# Side-chain changes in a minibinder against a HEPN domain-containing protein

The target was a HEPN domain-containing protein from Nostocales.

Target sequence: MAIPFTDREMEKAWSQNLCAYKNSQETSRTNAHRLLLFYAVECGLKAILMKRKGHKRSDSCTDISECQHNINKLLDCLGAGGSLNLPEIFISEVFDTRNNKEERKLNSGQINQMWRYGGKVISIVTQKQKASDEDIENKLLAISKWIMGEIERL

Starting binder sequence: MSGSKEELIAAIRKRYDEEYPEVVPDEEFEKVASQIMVVIDDFFGGNISVERYVRLAVYMLKLWLGN

In silico complex, binder last:
Amino acid sequence: MAIPFTDREMEKAWSQNLCAYKNSQETSRTNAHRLLLFYAVECGLKAILMKRKGHKRSDSCTDISECQHNINKLLDCLGAGGSLNLPEIFISEVFDTRNNKEERKLNSGQINQMWRYGGKVISIVTQKQKASDEDIENKLLAISKWIMGEIERL
Amino acid sequence: MSGSKEELIAAIRKRYDEEYPEVVPDEEFEKVASQIMVVIDDFFGGNISVERYVRLAVYMLKLWLGN
């Protein structure tokens, strides 16, 4: 059984993760630091979704159950527009059990796993455009700015 | 927007106390308010009215200190 959280707890988590991210020292630009921003964005989007739908508990909001950690799905549910969507990415190649190189493609719902386990962005899937973890972080910052505006309107 | 940090925290404290009857120690309030102010400053770069700043800060403080 999934543990329910309230809309207020989601808002609190948004605020606290965002504050931790913004108050970190500049030398803390690690995957752990970027995860704070990811979680702030995820919690902020879920808080807005719950508030708009009038749900006090996360287990009452089917959109949250369906979206899970997928930032683009959460944005779509909120009508935020496609310009904020995170791209699909490739991360560093690994070797399979036969010692051949394996490409790893991730969508917006797997960014947290990448940073949790030490992955590194190498390109955007579209045209294999070279990209970095900072490029994805900057897109999350743009979403964070949108969230701040929406929170003020609740 | 200009003004000393202390003056802004005092304005935030005044509005928080008007809206919420809870007693929060000055040290705890100032510590949390200072962290929230970093976020607001970063988001707006000073291009925000004092009224909007205080309203947003009080909202975020309630999330941290309420209940």

All structures and binding effects described here were predicted by computation, and none was measured.

1. The main point about the binder change Leu56Gly was that it weakened the predicted interaction. Leu56, in the binder's third helix, had rested against target Met148 and Glu152, whereas glycine made no lasting contact. Removing the side chain probably uncovered the nonpolar methionine, and glycine may also have made the helix less stable. The starting design remained the parent, the design to which the next change was applied.

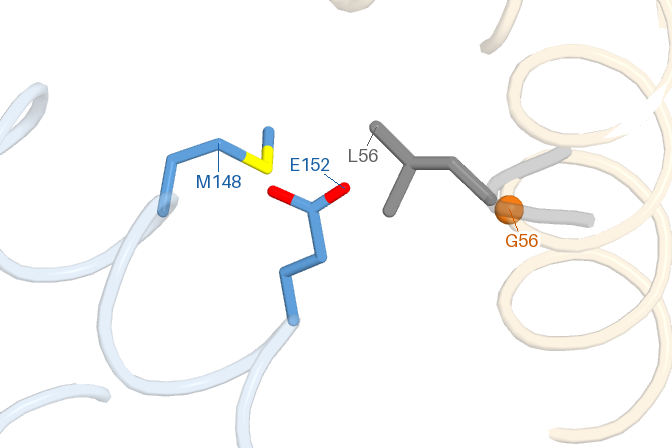
Leu56Gly beside target Met148 and Glu152, with the old side chain in gray, the new one in orange and target residues in blue. Each close-up shows one of several predicted models, with close polar atoms joined by dashes; a bond that most other predictions lack is treated as absent in the text.

2. In a word, the predicted result of Leu63His was worse. Leu63, also in the third helix, had lain against target Glu11 and Trp14. Histidine hydrogen-bonded to Glu11 and touched target Lys12, but left Trp14. Binder Tyr59 and Met60 picked up contact with that tryptophan, while binder Lys62 lost a backbone hydrogen bond to target Arg8. A new polar bond apparently did not repay the loss of leucine beside an aromatic ring, and the change was dropped.

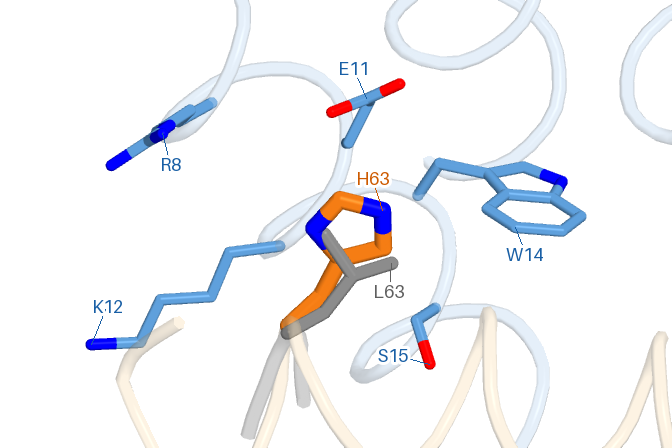
Leu63His with target Arg8, Glu11, Lys12, Trp14 and Ser15.

3. When it came to Asp42Glu with Phe44Leu, predicted binding became far worse. In the binder's second helix, Asp42 had formed a salt bridge with target Lys22, and Phe44 had only grazed target Met148 and Glu152. The variant could not be placed reliably on the target, so there were no new contacts to interpret and no way to divide the loss between the changes. Neither was kept.

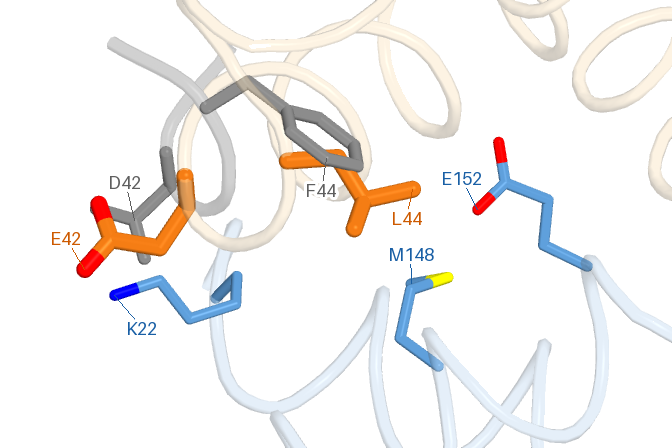
Asp42Glu and Phe44Leu with target Lys22, Met148 and Glu152.

4. Relative to the parent, Phe43Leu with Leu56Met was predicted to bind worse. The ring of binder Phe43 had spanned target Leu18, Lys22, Ser144, Lys145 and Met148, of which leucine reached only Lys145 and Met148. Met56 kept the partners of Leu56, and binder Phe44 and Arg52 gained some packing. The reduced reach at position 43 was a plausible cause, although the pairing left this unproven. The parent stood.

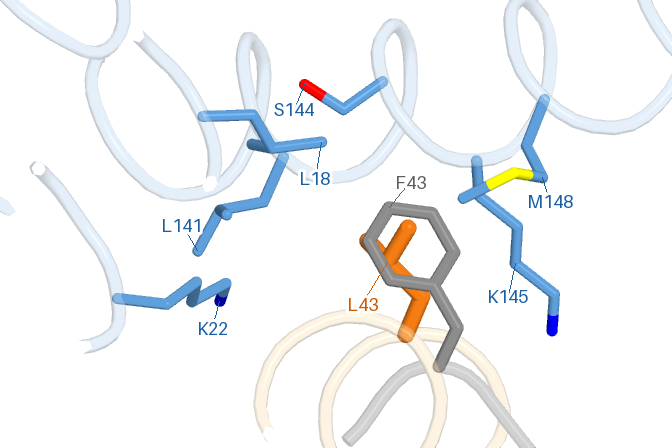
Phe43Leu among target Leu18, Lys22, Ser144, Lys145 and Met148.

5. The thing to know about Phe44Tyr was that it strengthened the modelled interaction. Where phenylalanine had scarcely reached the target, tyrosine packed against target Met148 and hydrogen-bonded to target Glu152. Binder Met60 also gained contact with target Trp14. The added hydroxyl probably suited a site where a carboxylate lay beside a nonpolar side chain, since tyrosine could serve both. This variant became the parent.

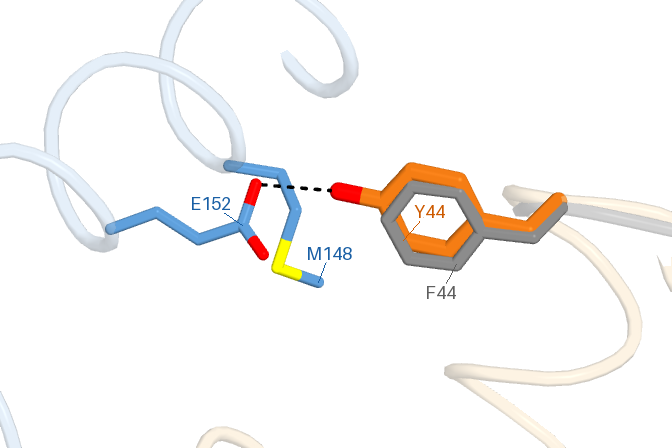
Phe44Tyr with target Met148 and Glu152.

6. Summed up in a word, the prediction for Asp42Glu was worse. Glutamate lay against target Lys22 and formed a salt bridge with it, just as aspartate had, so the contacts did not explain the result. One possibility was that the longer, more flexible side chain cost more to hold in place. Asp42 was retained.

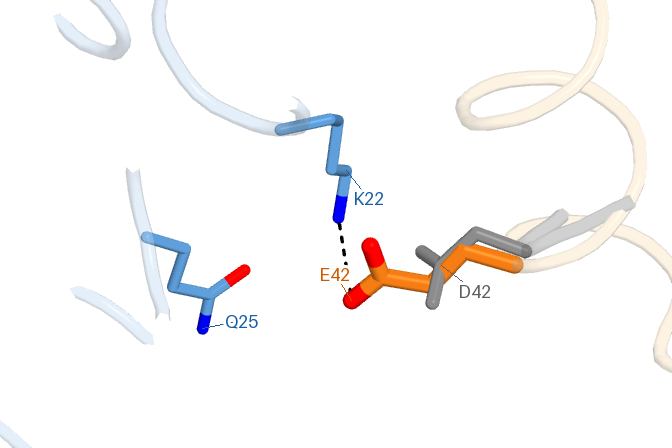
Asp42Glu with target Lys22 and Gln25.

7. As for Phe43Trp, computed binding got worse. Tryptophan kept the contacts with target Ser144, Lys145 and Met148 but lost those with Leu18 and Lys22. Binder Tyr44 also came away from target Met148, and binder Met60 from target Trp14. Both a smaller and a larger side chain had now given up Leu18 and Lys22, suggesting that phenylalanine's shape mattered more than nonpolar bulk alone. The change was discarded.

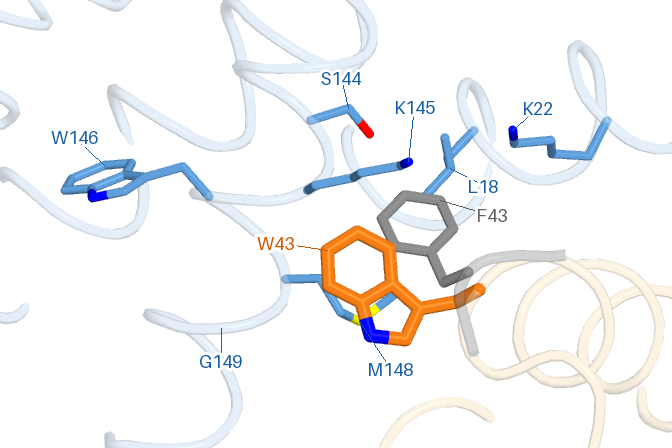
Phe43Trp among target Leu18, Lys22, Ser144, Lys145 and Met148.

8. Compared with the parent, Phe43Leu with Leu56Tyr was expected to bind worse. Leu43 touched only target Lys145, while Tyr56 stayed against target Met148 and Glu152. That glutamate lost its hydrogen bond from binder Tyr44 and its salt bridge with binder Arg52, although binder Arg55 supplied a new bridge. Thinner packing at position 43 and rearrangement around the bulky Tyr56 could each have contributed. The parent was unchanged.

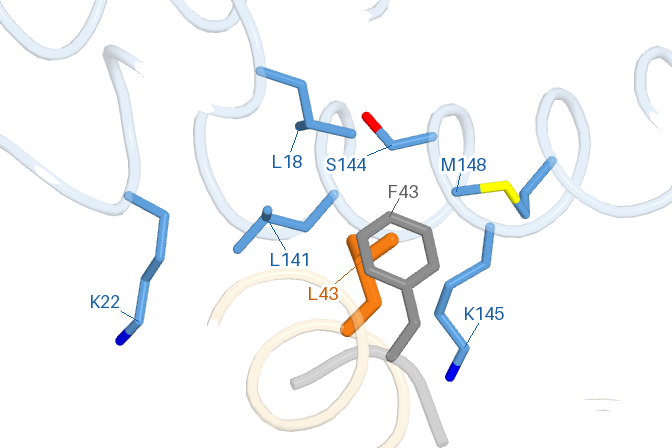
Phe43Leu with target Leu18, Lys22, Leu141, Ser144, Lys145 and Met148.

9. The key fact about Tyr59Asn with Met60Leu was that the pair weakened the predicted interaction. Binder Tyr59 had hydrogen-bonded to target Glu11 and packed against it and target Ile151, whereas the short asparagine found no stable partner. Met60 had touched target Trp14, but leucine merely brushed target Ser15. Binder Leu56 also lost target Met148. Contacts gained elsewhere apparently could not offset these losses along the third helix, and both changes were dropped.

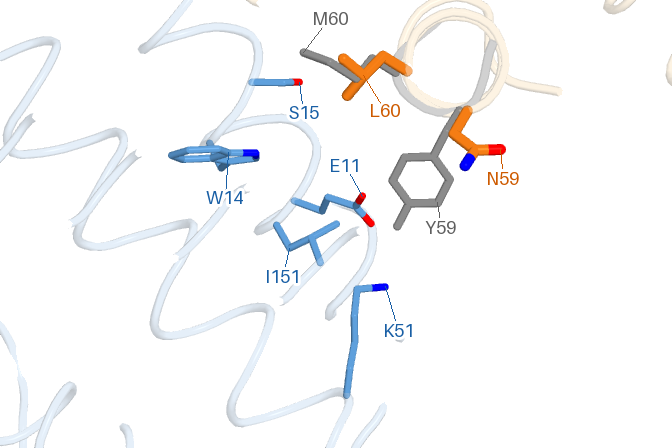
Tyr59Asn and Met60Leu with target Glu11, Trp14, Ser15 and Ile151.

10. In a word, the computed effect of Tyr44Arg with Trp64Gln was neutral. Arginine kept the contact with target Met148 and replaced the hydrogen bond to target Glu152 with a salt bridge. Gln64 preserved tryptophan's hydrogen bond to target Ser15 and its contact with target Gln16, but lost target Cys19. Each new residue may have done enough of its predecessor's job, or a gain may have cancelled a loss. The parent kept Tyr44 and Trp64.

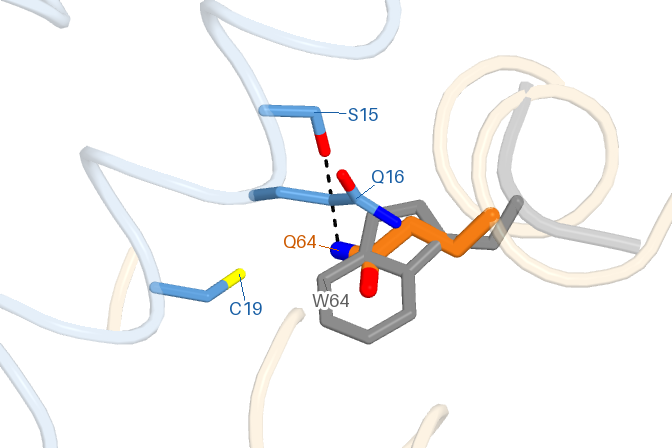
Trp64Gln with target Ser15, Gln16 and Cys19.

11. In the case of Tyr44Trp with Leu63Ile, modelled binding declined. Trp44 lay against target Lys145 and Met148 but lacked tyrosine's hydrogen bond to target Glu152. Ile63 touched target Lys12 and Trp14 as well as Glu11, leucine's partner in this parent, while binder Lys62 lost its backbone bond to target Arg8. The lost bonds, or isoleucine's lower preference for helices, may have outweighed the new contacts. Neither change was carried forward.

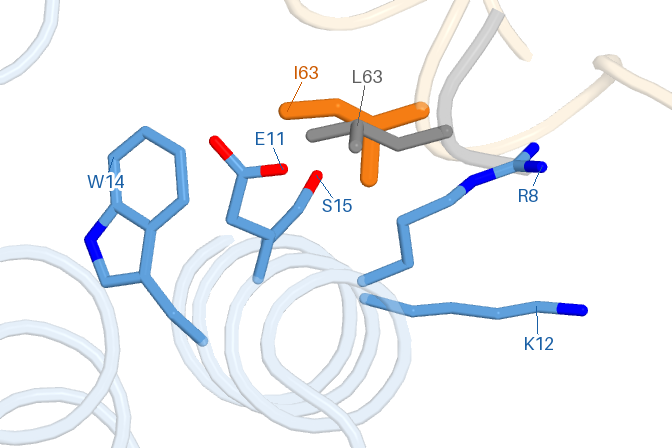
Leu63Ile with target Arg8, Glu11, Lys12, Trp14 and Ser15.

12. Relative to the parent, Val32Ala was predicted to bind less well. Neither residue at this second-helix position made a persistent contact with the target, so direct contacts offered no explanation. Binder Met60 did lose target Trp14, hinting that valine might have helped to hold the binder's helices in position. Val32 stayed.

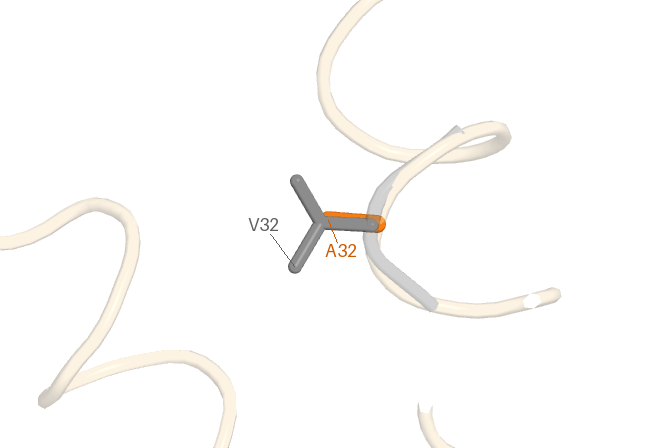
Val32Ala, with no target residue near enough to be drawn.

13. The point to note about Asp42Glu with Asn67Tyr was that the pair weakened the computed interaction. Glu42 again preserved the salt bridge to target Lys22, and residue 67, at the binder's end, only skimmed target Arg8 before and after. These contacts did not account for the decline, but it agreed with the effect of Asp42Glu alone in step 6. The pair was set aside.

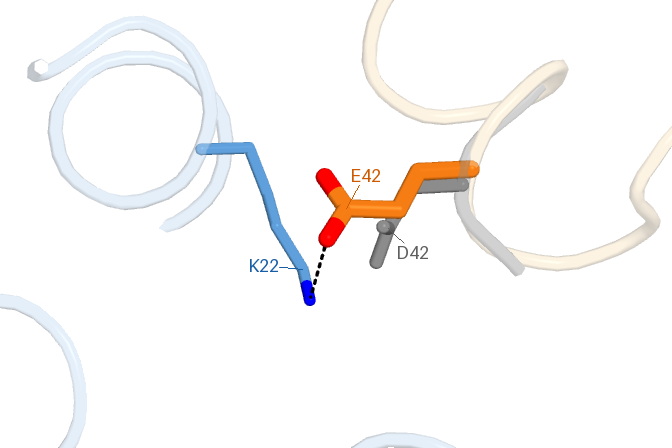
Asp42Glu beside target Lys22.

14. Put in one word, the prediction for Val38Ala with Trp64Asn was worse. Binder Val38 had packed against target Lys22 and Asn23, whereas alanine hardly reached Asn23. Asn64 kept the hydrogen bond to target Ser15 but lost tryptophan's packing along target Ser15, Gln16 and Cys19. Both changes removed side-chain surface from the interface, and either could have been responsible. The parent stood.

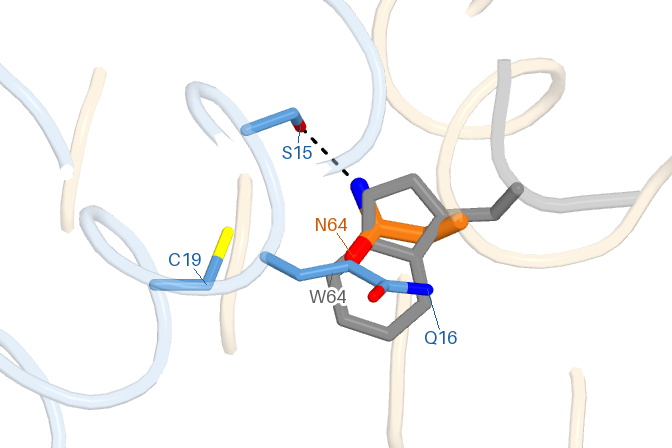
Trp64Asn with target Ser15, Gln16 and Cys19.

15. When it came to Tyr59Ile with Trp64Tyr, predicted binding became far better. Ile59 gave up tyrosine's contacts with target Glu11 and Ile151 and lay against target Glu152. Tyr64 still covered target Ser15, Gln16 and Cys19, exchanging the hydrogen bond to Ser15 for a backbone bond with Gln16. Binder Phe43 left target Lys22 and gained a backbone bond with target Lys145, while binder Tyr44 gained contact with Lys145 and lost its bond to Glu152. Binder Gln35 reached Cys19, and binder Lys62 released target Arg8. Such widespread shifts suggested that the binder had settled into a better fit, though neither change could be credited alone. This variant became the parent.

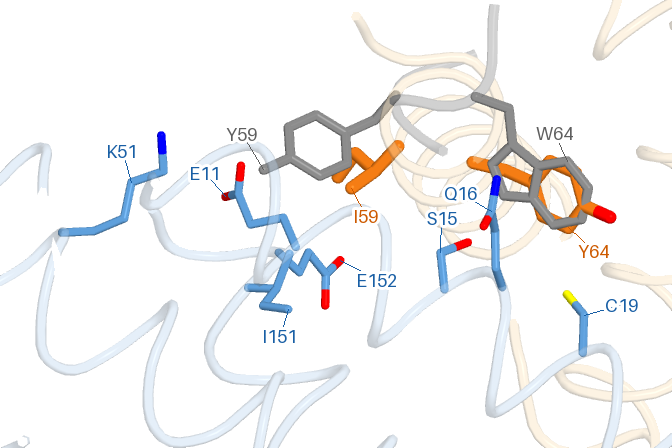
Tyr59Ile and Trp64Tyr with target Glu11, Ser15, Gln16, Cys19, Ile151 and Glu152.

16. Against the new parent, Glu27Ala was expected to bind about the same. Neither glutamate nor alanine at this second-helix position held a contact with the target, which probably explained the tolerance. A backbone hydrogen bond appeared between binder Asn67 and target Arg8 without evident benefit. The change was not adopted.

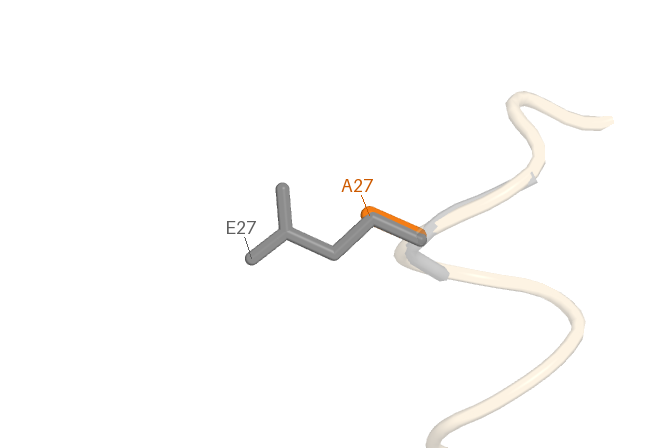
Glu27Ala, with no target residue close enough to appear.

17. The thing to know about Gln35Lys was that it left the predicted interaction essentially alone. Lysine, like glutamine, packed against target Cys19 and Asn23 and made a backbone hydrogen bond with Asn23. Either long side chain apparently served, and the added charge formed no salt bridge with the target. Gln35 was retained.

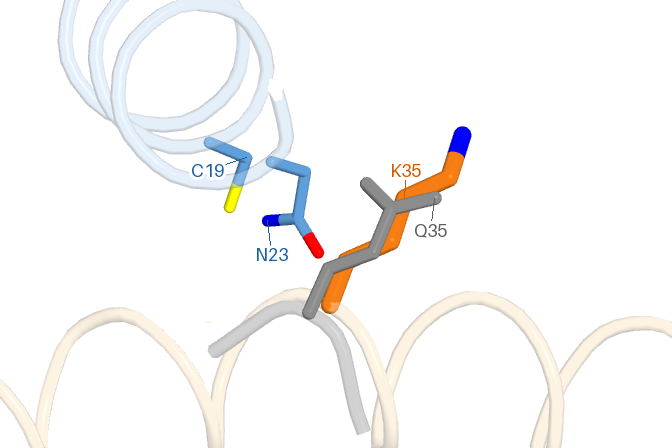
Gln35Lys with target Cys19 and Asn23.

18. In a word, the modelled outcome of Leu56Phe with Lys62Asp was worse. Phe56 touched target Met148 and Glu152, as leucine had. Asp62 formed a salt bridge with target Arg8, where lysine had made no stable contact in this parent. The contacts thus did not explain the loss. The ring may have fitted less comfortably, or aspartate may have destabilized the helix. Both changes were discarded.

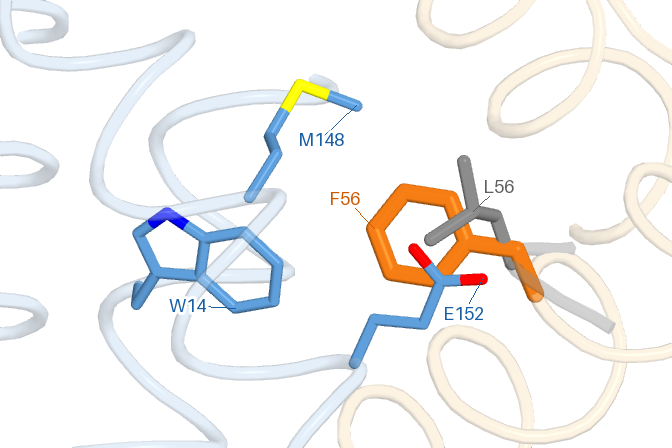
Leu56Phe with target Trp14, Met148 and Glu152.

The best design overall came from step 15. It carried Phe44Tyr, Tyr59Ile and Trp64Tyr, had a confidently modelled interface, and was predicted to bind far better than the starting design.

Final binder sequence: MSGSKEELIAAIRKRYDEEYPEVVPDEEFEKVASQIMVVIDDFYGGNISVERYVRLAVIMLKLYLGN

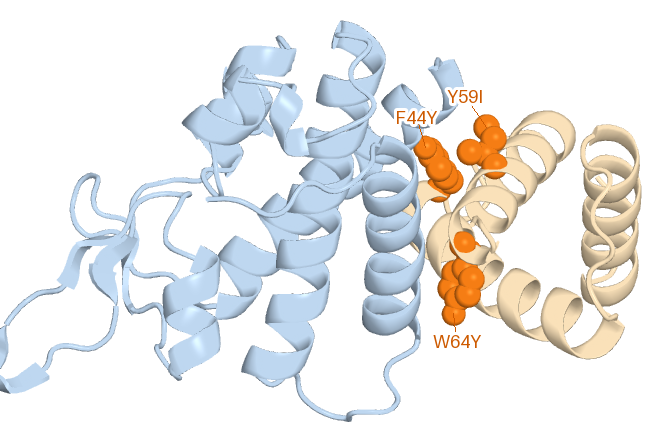
The whole final complex, with the target in pale blue, the binder in pale orange and the side chains that differ from the start as orange spheres.

Against this target, the predictions favored closely fitted nonpolar and aromatic side chains on two binder helices, bordered by salt bridges. On the second helix they favored phenylalanine at 43, spanning target Leu18, Ser144, Lys145 and Met148, and aspartate over glutamate at 42, opposite target Lys22. Tyrosine at 44, beside target Met148, was the only improvement isolated as a single change. Binder Val38 and Val39 added packing around target Lys22, while position 35 accepted lysine and position 27 accepted alanine.

On the third helix, the predictions favored leucine at 56 against target Met148 and Glu152, and leucine at 63 against target Glu11 and Trp14. They strongly favored isoleucine at 59 combined with tyrosine at 64, whose ring covered target Ser15, Gln16 and Cys19. In the final model, binder Met60 lay against target Trp14 and Met148, and binder Arg52 and Arg55, which were never varied, paired with target Glu152.

The predictions disfavored glycine at 56, histidine at 63, tryptophan at 43 and alanine at 32, even though that last position lay off the interface. With less certainty, because the changes came in pairs, they also disfavored leucine at 43, leucine or tryptophan at 44, aromatic rings at 56 and asparagine at 59 or 64. An added hydrogen bond or salt bridge was not enough to ensure better predicted binding.